Scientist: The target is KIF-binding protein from Ooceraea biroi, possibly a single domain of it: MSSTTSVKFLILTHLEENLKIIHNYTNQVTDTYYVTTRDDAKSVFLHYIKWFEVTKTCYKKIGFVESTKLIAYNISTTYKYLAYFEPDKDNQIKLLKRQIQILKDICDIDVYKVTLENFLMRRIYCDLAVSYAIIVDMILENMEFNTTYVEEGNLKEYIRNSVKCYKKYIFLLRSYYNKKLV

The starting design is a 74-residue minibinder: MFNPDPELFLEANRIRLRQLFDRLEEILDEIEDDDDDDDDDDDDDDEDEEKMKKIHQIFKEILKIFLAQFMLAR

Predicted starting complex, target first:
Amino acid sequence: MSSTTSVKFLILTHLEENLKIIHNYTNQVTDTYYVTTRDDAKSVFLHYIKWFEVTKTCYKKIGFVESTKLIAYNISTTYKYLAYFEPDKDNQIKLLKRQIQILKDICDIDVYKVTLENFLMRRIYCDLAVSYAIIVDMILENMEFNTTYVEEGNLKEYIRNSVKCYKKYIFLLRSYYNKKLV
Amino acid sequence: MFNPDPELFLEANRIRLRQLFDRLEEILDEIEDDDDDDDDDDDDDDEDEEKMKKIHQIFKEILKIFLAQFMLAR
Repeated sequence: MSSTTSVKFLILTHLEENLKIIHNYTNQVTDTYYVTTRDDAKSVFLHYIKWFEVTKTCYKKIGFVESTKLIAYNISTTYKYLAYFEPDKDNQIKLLKRQIQILKDICDIDVYKVTLENFLMRRIYCDLAVSYAIIVDMILENMEFNTTYVEEGNLKEYIRNSVKCYKKYIFLLRSYYNKKLV
Repeated sequence: MFNPDPELFLEANRIRLRQLFDRLEEILDEIEDDDDDDDDDDDDDDEDEEKMKKIHQIFKEILKIFLAQFMLAR
């Protein structure tokens, strides 16, 4: 049973939606184009990151806070997709940590704003819980082979952060459903 | 997997995930209590290794549930 295949599929769940939207509007492209090789995906995603960073800077200067958060979220998702195609496990963890850091930065923007119906924030906490869980699984799998792994010192932190983020996700989700029932 | 009731399936998954994360928190609290009391207890290496194996099994199940949830939500 390959848990690595299951984890890679989990990473891809939003990729199909994003690529279908882009390809439907720009290229009328075939389904074979964007998940076949590491080099193809890397080139596409690096191009997206450049475009997204320019767009984010513009929205930030204008003061469009919600648009800035949405663009930052898309950048974080692009790093998640880069991690899927990265063959080296240390580099894969580094890319996931970059995704995590961007998501945490978005959360820090909202620290003083109680927004119980924000769909983006619920998705962010779920993504954080999943990405931390992936990193924990990778570290623990490596430790079973009795090898020293660079991230072992952070293992407890990653476990606790996965727990915290999932509980926050459930809290926000329950609050949303309680408001809908009124 | 074609058309189960997705709302019931998603809710069952959320309940199971909450139980698994609660177990993780219990194990983490046990580990951190031992770390805070770290007073020359040399016998705890086997207990820590056993706790880490349990944590790993719980995360494997968590990831499996997340995968099943995302596959049905397609």

How does it sit?

Colleague: It lays two helices against a helical face of the target. On the binder's first helix, L17, F21, L24 and L28 cover a stretch including the target's I159, V163 and Y166, while acidic residues pair with the target's K156, R160 and K167. On the second, H56 meets the target's D137 and E144, and F59, L63, F66 and F70 rest on largely nonpolar surface. Every structure and outcome here comes from computation, with nothing measured in a lab.

Scientist: Does L17->I make it a weaker binder in the prediction?

Colleague: Yes, predicted to be much weaker. The binder's L17 lies against the target's Y166, and with isoleucine no reliable bound arrangement emerges. Isoleucine branches next to the backbone and suits helices less well, which may matter, but that contact alone hardly explains such a drop.

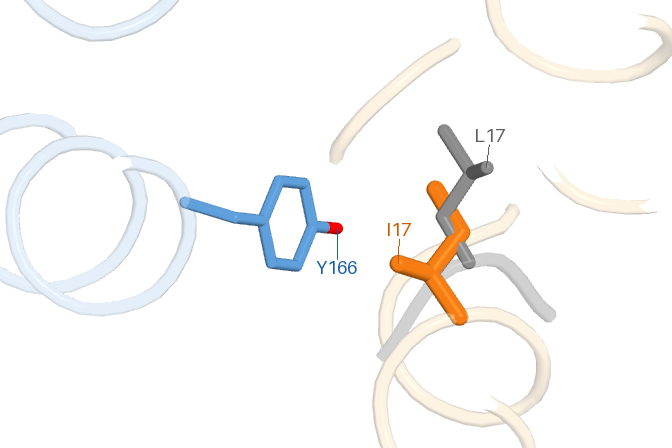
L17->I beside the target's Y166, with the old side chain gray, the new one orange and target residues blue. These views use one predicted model apiece and draw its polar contacts as dashes; some don't hold up in repeat predictions, and the text doesn't count them.

Scientist: What does F21->L do to predicted affinity?

Colleague: It raises it, so this becomes the baseline. Phenylalanine touches the target's S162, V163 and Y166, whereas leucine keeps V163 and Y166 and trades S162 for K167. The smaller side chain may let the helix settle differently. Elsewhere, the binder's D5 picks up the target's Y177 and K180, while its L17 leaves Y166.

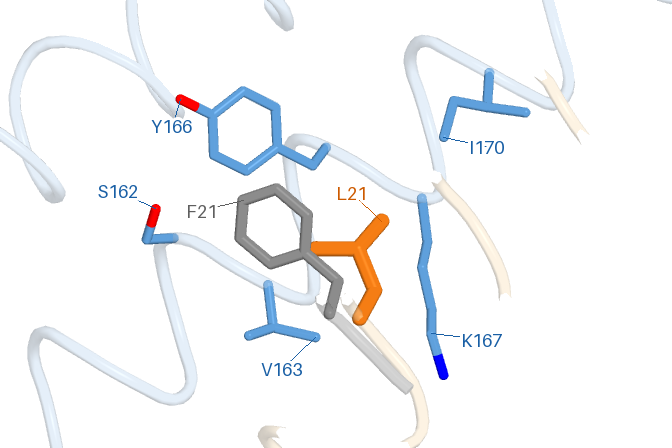
F21->L among the target's S162, V163, Y166, K167 and I170.

Scientist: After D5->R/E7->H, is the binder expected to attach better?

Colleague: No, far less well. The binder's D5 has a hydrogen bond to the target's Y177 and a salt bridge to K180, but arginine finds no lasting partner. The binder's E7 pairs with the target's R122 and hydrogen-bonds to Y169, while histidine just rests on Y177. Removing negative charge near basic residues plausibly hurts, though I can't divide the blame between the mutations.

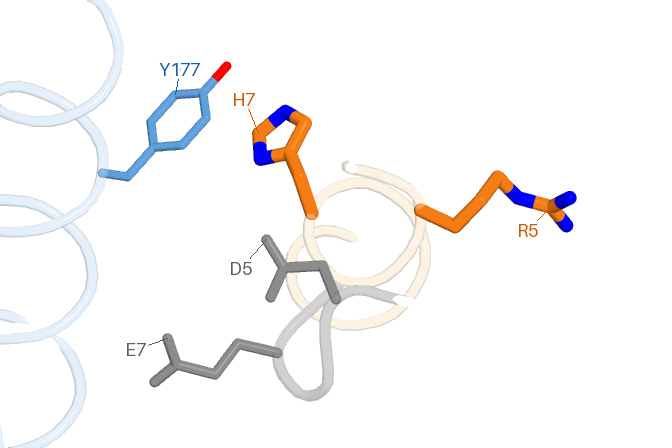
D5->R/E7->H with the target's Y177, the old binder superimposed on the new pose.

Scientist: Does L21->W gain or lose predicted affinity against the baseline?

Colleague: It loses heavily. Leucine fits against the target's V163, Y166 and K167, but with tryptophan the binder has no dependable placement. Since leucine also beats phenylalanine, I infer that space here is limited and favors a modest hydrophobic side chain.

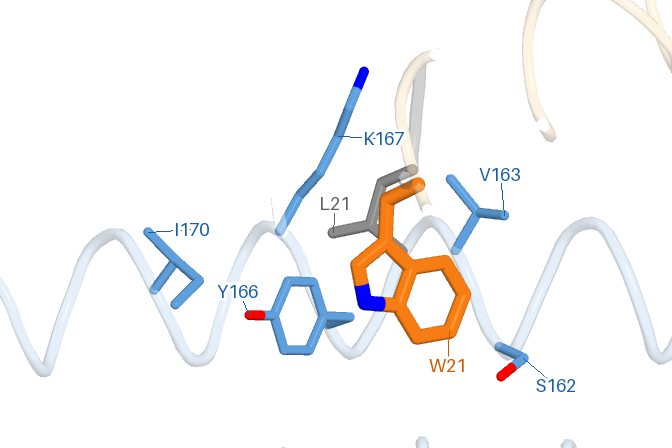
L21->W with the target's S162, V163, Y166, K167 and I170.

Scientist: Is F66->E/F70->D modelled as a weaker binder?

Colleague: Yes, far weaker. The binder's F66 lies on the target's C126, Y166 and Y169, and its F70 on T13 and H14. Glutamate at 66 touches V130 and Y166, while aspartate at 70 holds on to nothing. Together they replace aromatic packing with charges that are costly to shield from water, which probably explains the loss.

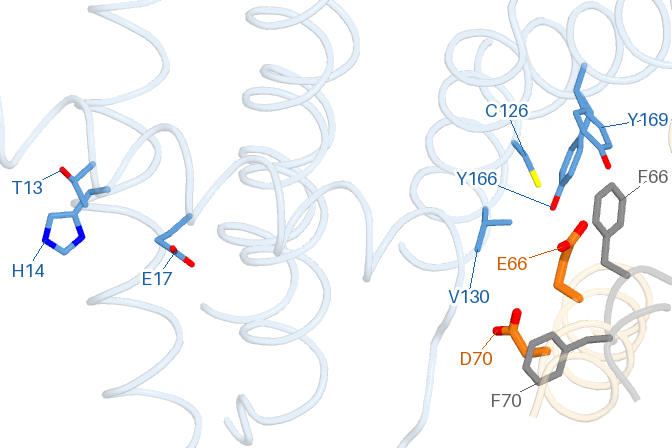
F66->E/F70->D with the target's T13, H14, C126, V130, Y166 and Y169.

Scientist: What happens to computed affinity with E11->V?

Colleague: It falls. Valine touches the target's L173 and Y177 just as glutamate does, but the backbone hydrogen bond from the binder's L8 to Y177 disappears, as does packing between the binder's R14 and the target's I170. Valine is a poorer helix former, so it may unsettle this end of the binder.

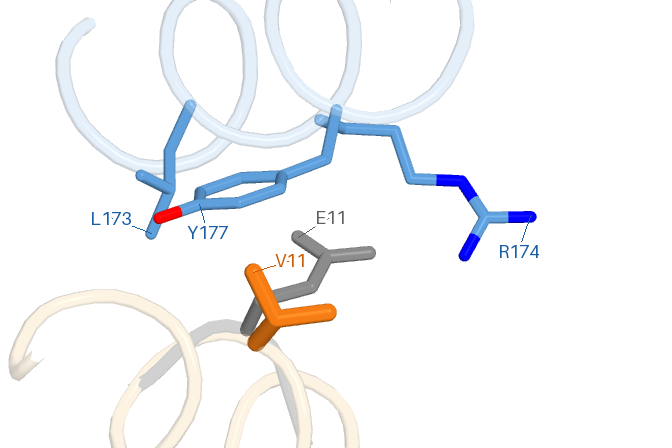
E11->V near the target's L173, R174 and Y177.

Scientist: Should H56->R/Q69->I attach better than the baseline?

Colleague: Yes, it is predicted to attach better, and both mutations carry forward. The binder's H56 hydrogen-bonds to the target's D137, whereas arginine forms salt bridges with D137 and E144 and still lies on L140. A long, positive side chain suits that acidic patch. At binder position 69, glutamine has no regular partner and isoleucine only grazes the target's Y169 and L173. The contacts suggest the arginine, but this step doesn't isolate it.

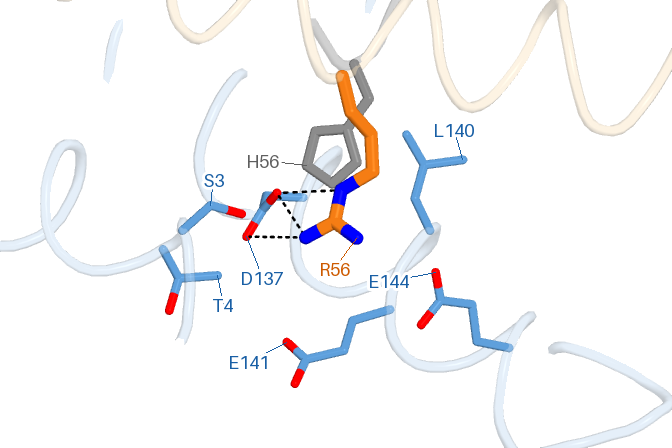
H56->R with the target's D137, L140, E141 and E144.

Scientist: Is affinity predicted to be gained or lost with R18->F/R56->I?

Colleague: Lost, by a wide margin. Isoleucine at binder position 56 keeps the target's L140 but cannot pair with D137 or E144. At 18, arginine only brushes the target's I170, and phenylalanine leans on K167. The missing salt bridges are a plausible cause, although the phenylalanine may contribute.

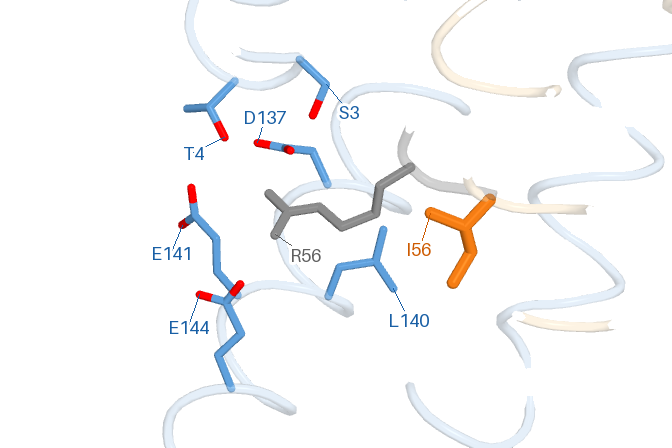
R56->I with the target's D137, L140, E141 and E144.

Scientist: Does E7->D/F59->Y weaken the modelled binding?

Colleague: No, it comes out about equivalent, and the baseline stays. Tyrosine at binder position 59 keeps phenylalanine's packing on the target's A133, V136, I159 and S162, and adds a hydrogen bond to S162. That bond may only repay the cost of taking the hydroxyl out of water. In this baseline, either acid at position 7 scarcely reaches the target.

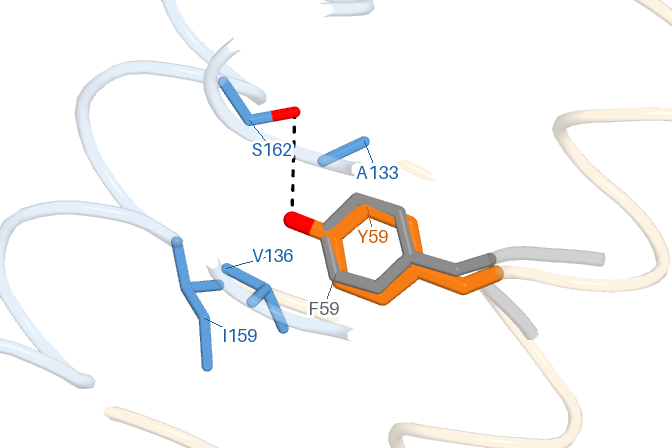
F59->Y among the target's A133, V136, I159 and S162.

Scientist: What does E32->Q/K60->S do to expected affinity?

Colleague: The prediction is essentially unchanged, so neither is kept. At binder position 32, the salt bridge to the target's R160 becomes a hydrogen bond, and packing on K156 remains. The binder's K60 only skims the target's S3, so serine has little to lose. A neutral polar partner for R160 seems adequate here.

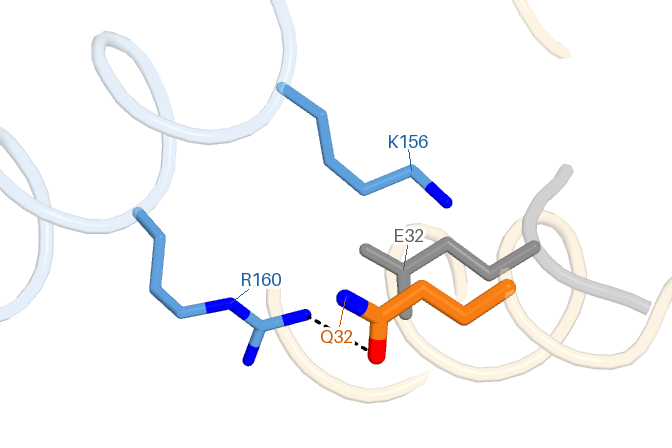
E32->Q beside the target's K156 and R160.

Scientist: With F70->W, is the binder predicted to attach better?

Colleague: No, about as before, so the baseline keeps phenylalanine. That ring touches the target's H14 and C126, while tryptophan touches T13, C126 and Y169. There appears to be room for the larger ring, but it exchanges contacts without a clear benefit.

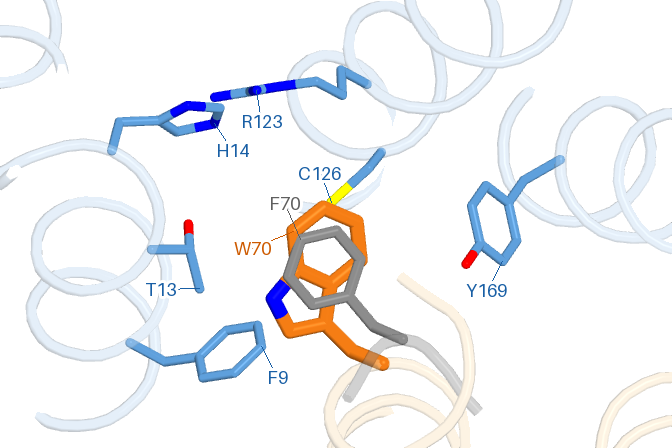
F70->W with the target's F9, T13, H14, R123, C126 and Y169.

Scientist: Does F2->I gain or lose computed affinity?

Colleague: Neither, and it isn't adopted. Binder position 2 is in the loop at the start of the chain, where neither side chain makes sustained contact with the target.

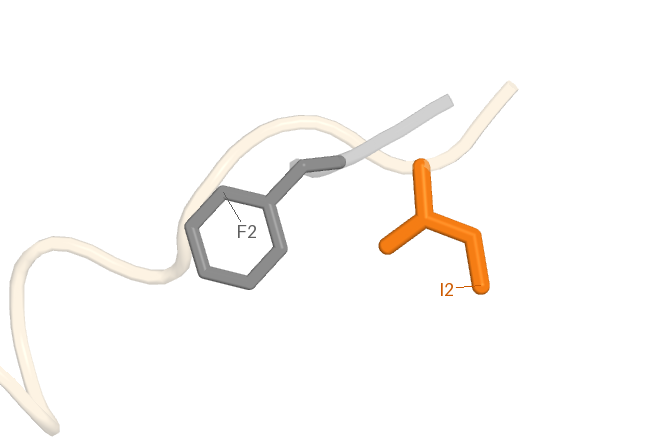
F2->I with the old binder superimposed on the new pose and no target residue near enough to draw.

Scientist: Is R14->L/F70->W a weaker binder in the prediction?

Colleague: It is predicted to be stronger, in fact, and becomes the baseline. The binder's R14 lies on the target's I170 and R174, bringing like charges together. Leucine removes that repulsion, keeps both contacts and adds L173. Tryptophan at 70 now rests on the target's T13 and E17. Because F70->W alone makes little difference, the leucine probably drives the gain, though the two could cooperate.

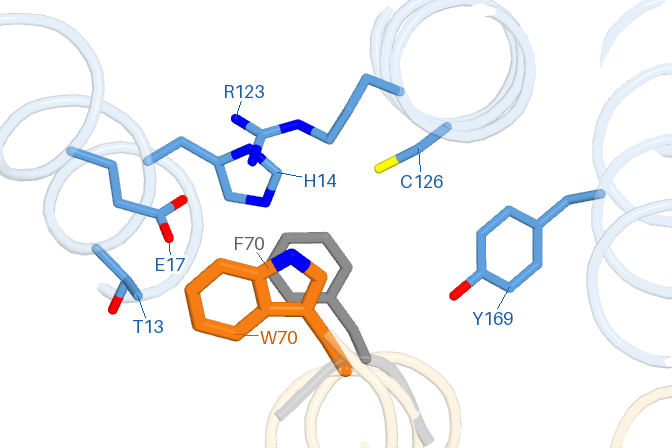
F70->W with the target's T13, H14, E17, R123, C126 and Y169.

Scientist: What does L17->Y/R18->Q do to modelled affinity?

Colleague: It lowers it sharply. The binder's L17 now sits on the target's I170, and tyrosine reaches Y166 as well. Glutamine at 18 gives up arginine's packing on the target's K167, but also relieves their charge repulsion. These contacts don't explain the drop. Both substitutions at 17 come with large losses, as do both at 18, but only L17->I is seen alone.

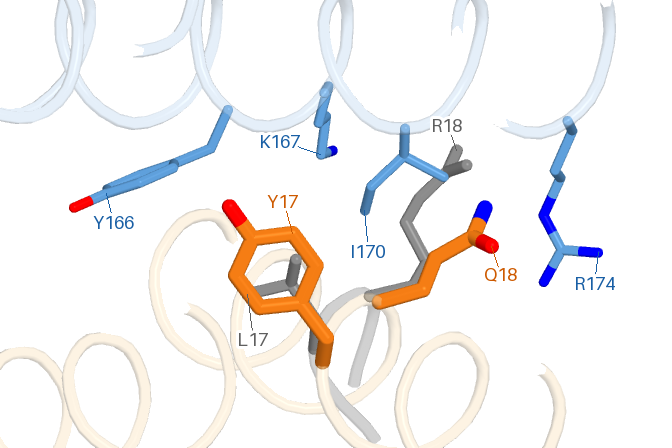
L17->Y/R18->Q with the target's Y166, K167, I170 and R174.

Scientist: After F66->L, is attachment expected to improve?

Colleague: No, it stays about level, and F66 remains. Leucine touches the same target residues, C126, Y166 and Y169. This suggests the site needs hydrophobic cover more than an aromatic ring specifically.

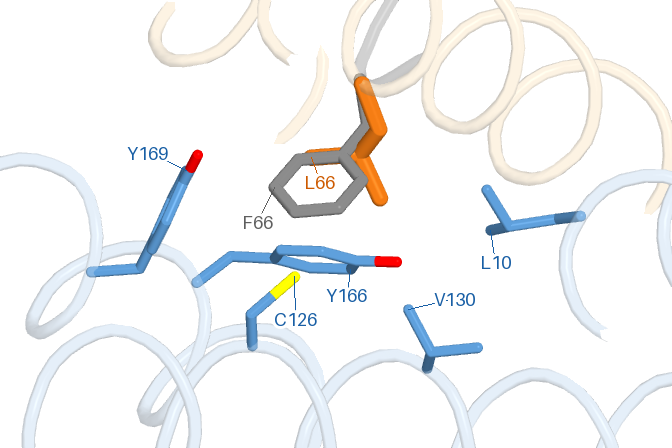
F66->L among the target's L10, C126, V130, Y166 and Y169.

Scientist: On the present baseline, does F2->I gain or lose predicted affinity?

Colleague: Neither, so the baseline stands. Once again, both side chains at binder position 2 lack any consistent contact with the target.

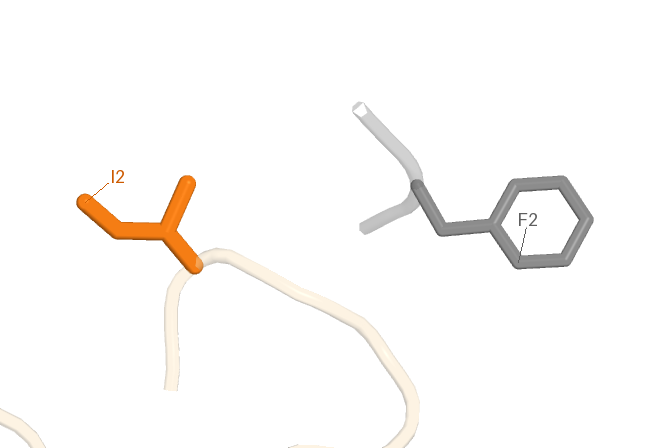
F2->I, the old binder overlaid on the new pose, with no target residue close enough to show.

Scientist: Which design comes out best overall?

Colleague: The one carrying R14->L/F21->L/H56->R/Q69->I/F70->W, which is predicted to bind far better than the start and has a confidently modelled interface: MFNPDPELFLEANLIRLRQLLDRLEEILDEIEDDDDDDDDDDDDDDEDEEKMKKIRQIFKEILKIFLAIWMLAR

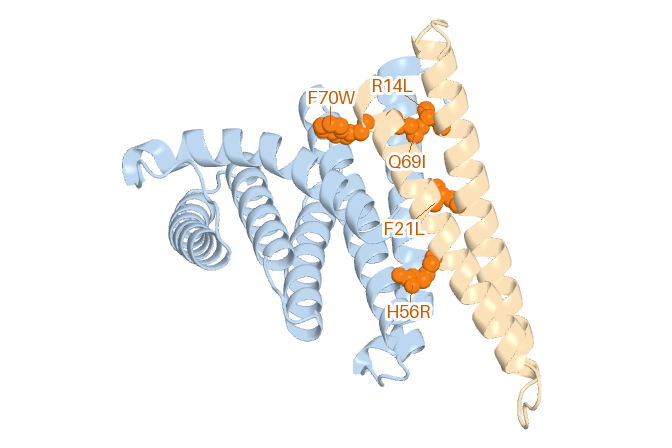
The whole final complex, target pale blue and binder pale orange, with side chains that differ from the start as orange spheres.

Scientist: So what does this target want from a binder?

Colleague: The predictions favor a hydrophobic core bordered by complementary charges. On the binder's first helix, that means leucines at 14, 17, 21, 24 and 28, covering the target from I159 to L173. Binder residues D22, E25, D29, E32 and D35 answer the target's K167, R160 and K156, although glutamine appears acceptable at 32, and E11 pairs with R174.

On the second helix, the favored design has arginine at 56 against the target's D137 and E144, with large hydrophobic residues at 59, 66 and 70. There is latitude here, since variants with tyrosine at 59, leucine at 66, or either phenylalanine or tryptophan at 70 fare similarly.

The predictions argue against isoleucine at binder position 17, tryptophan at 21 and valine at 11. They also disfavor, as pairs, acids at 66 and 70, loss of the acids at 5 and 7, hydrophobic replacements at 18 and 56, and tyrosine at 17 with glutamine at 18. Positive charge at 14, beside the target's R174, is probably best avoided too.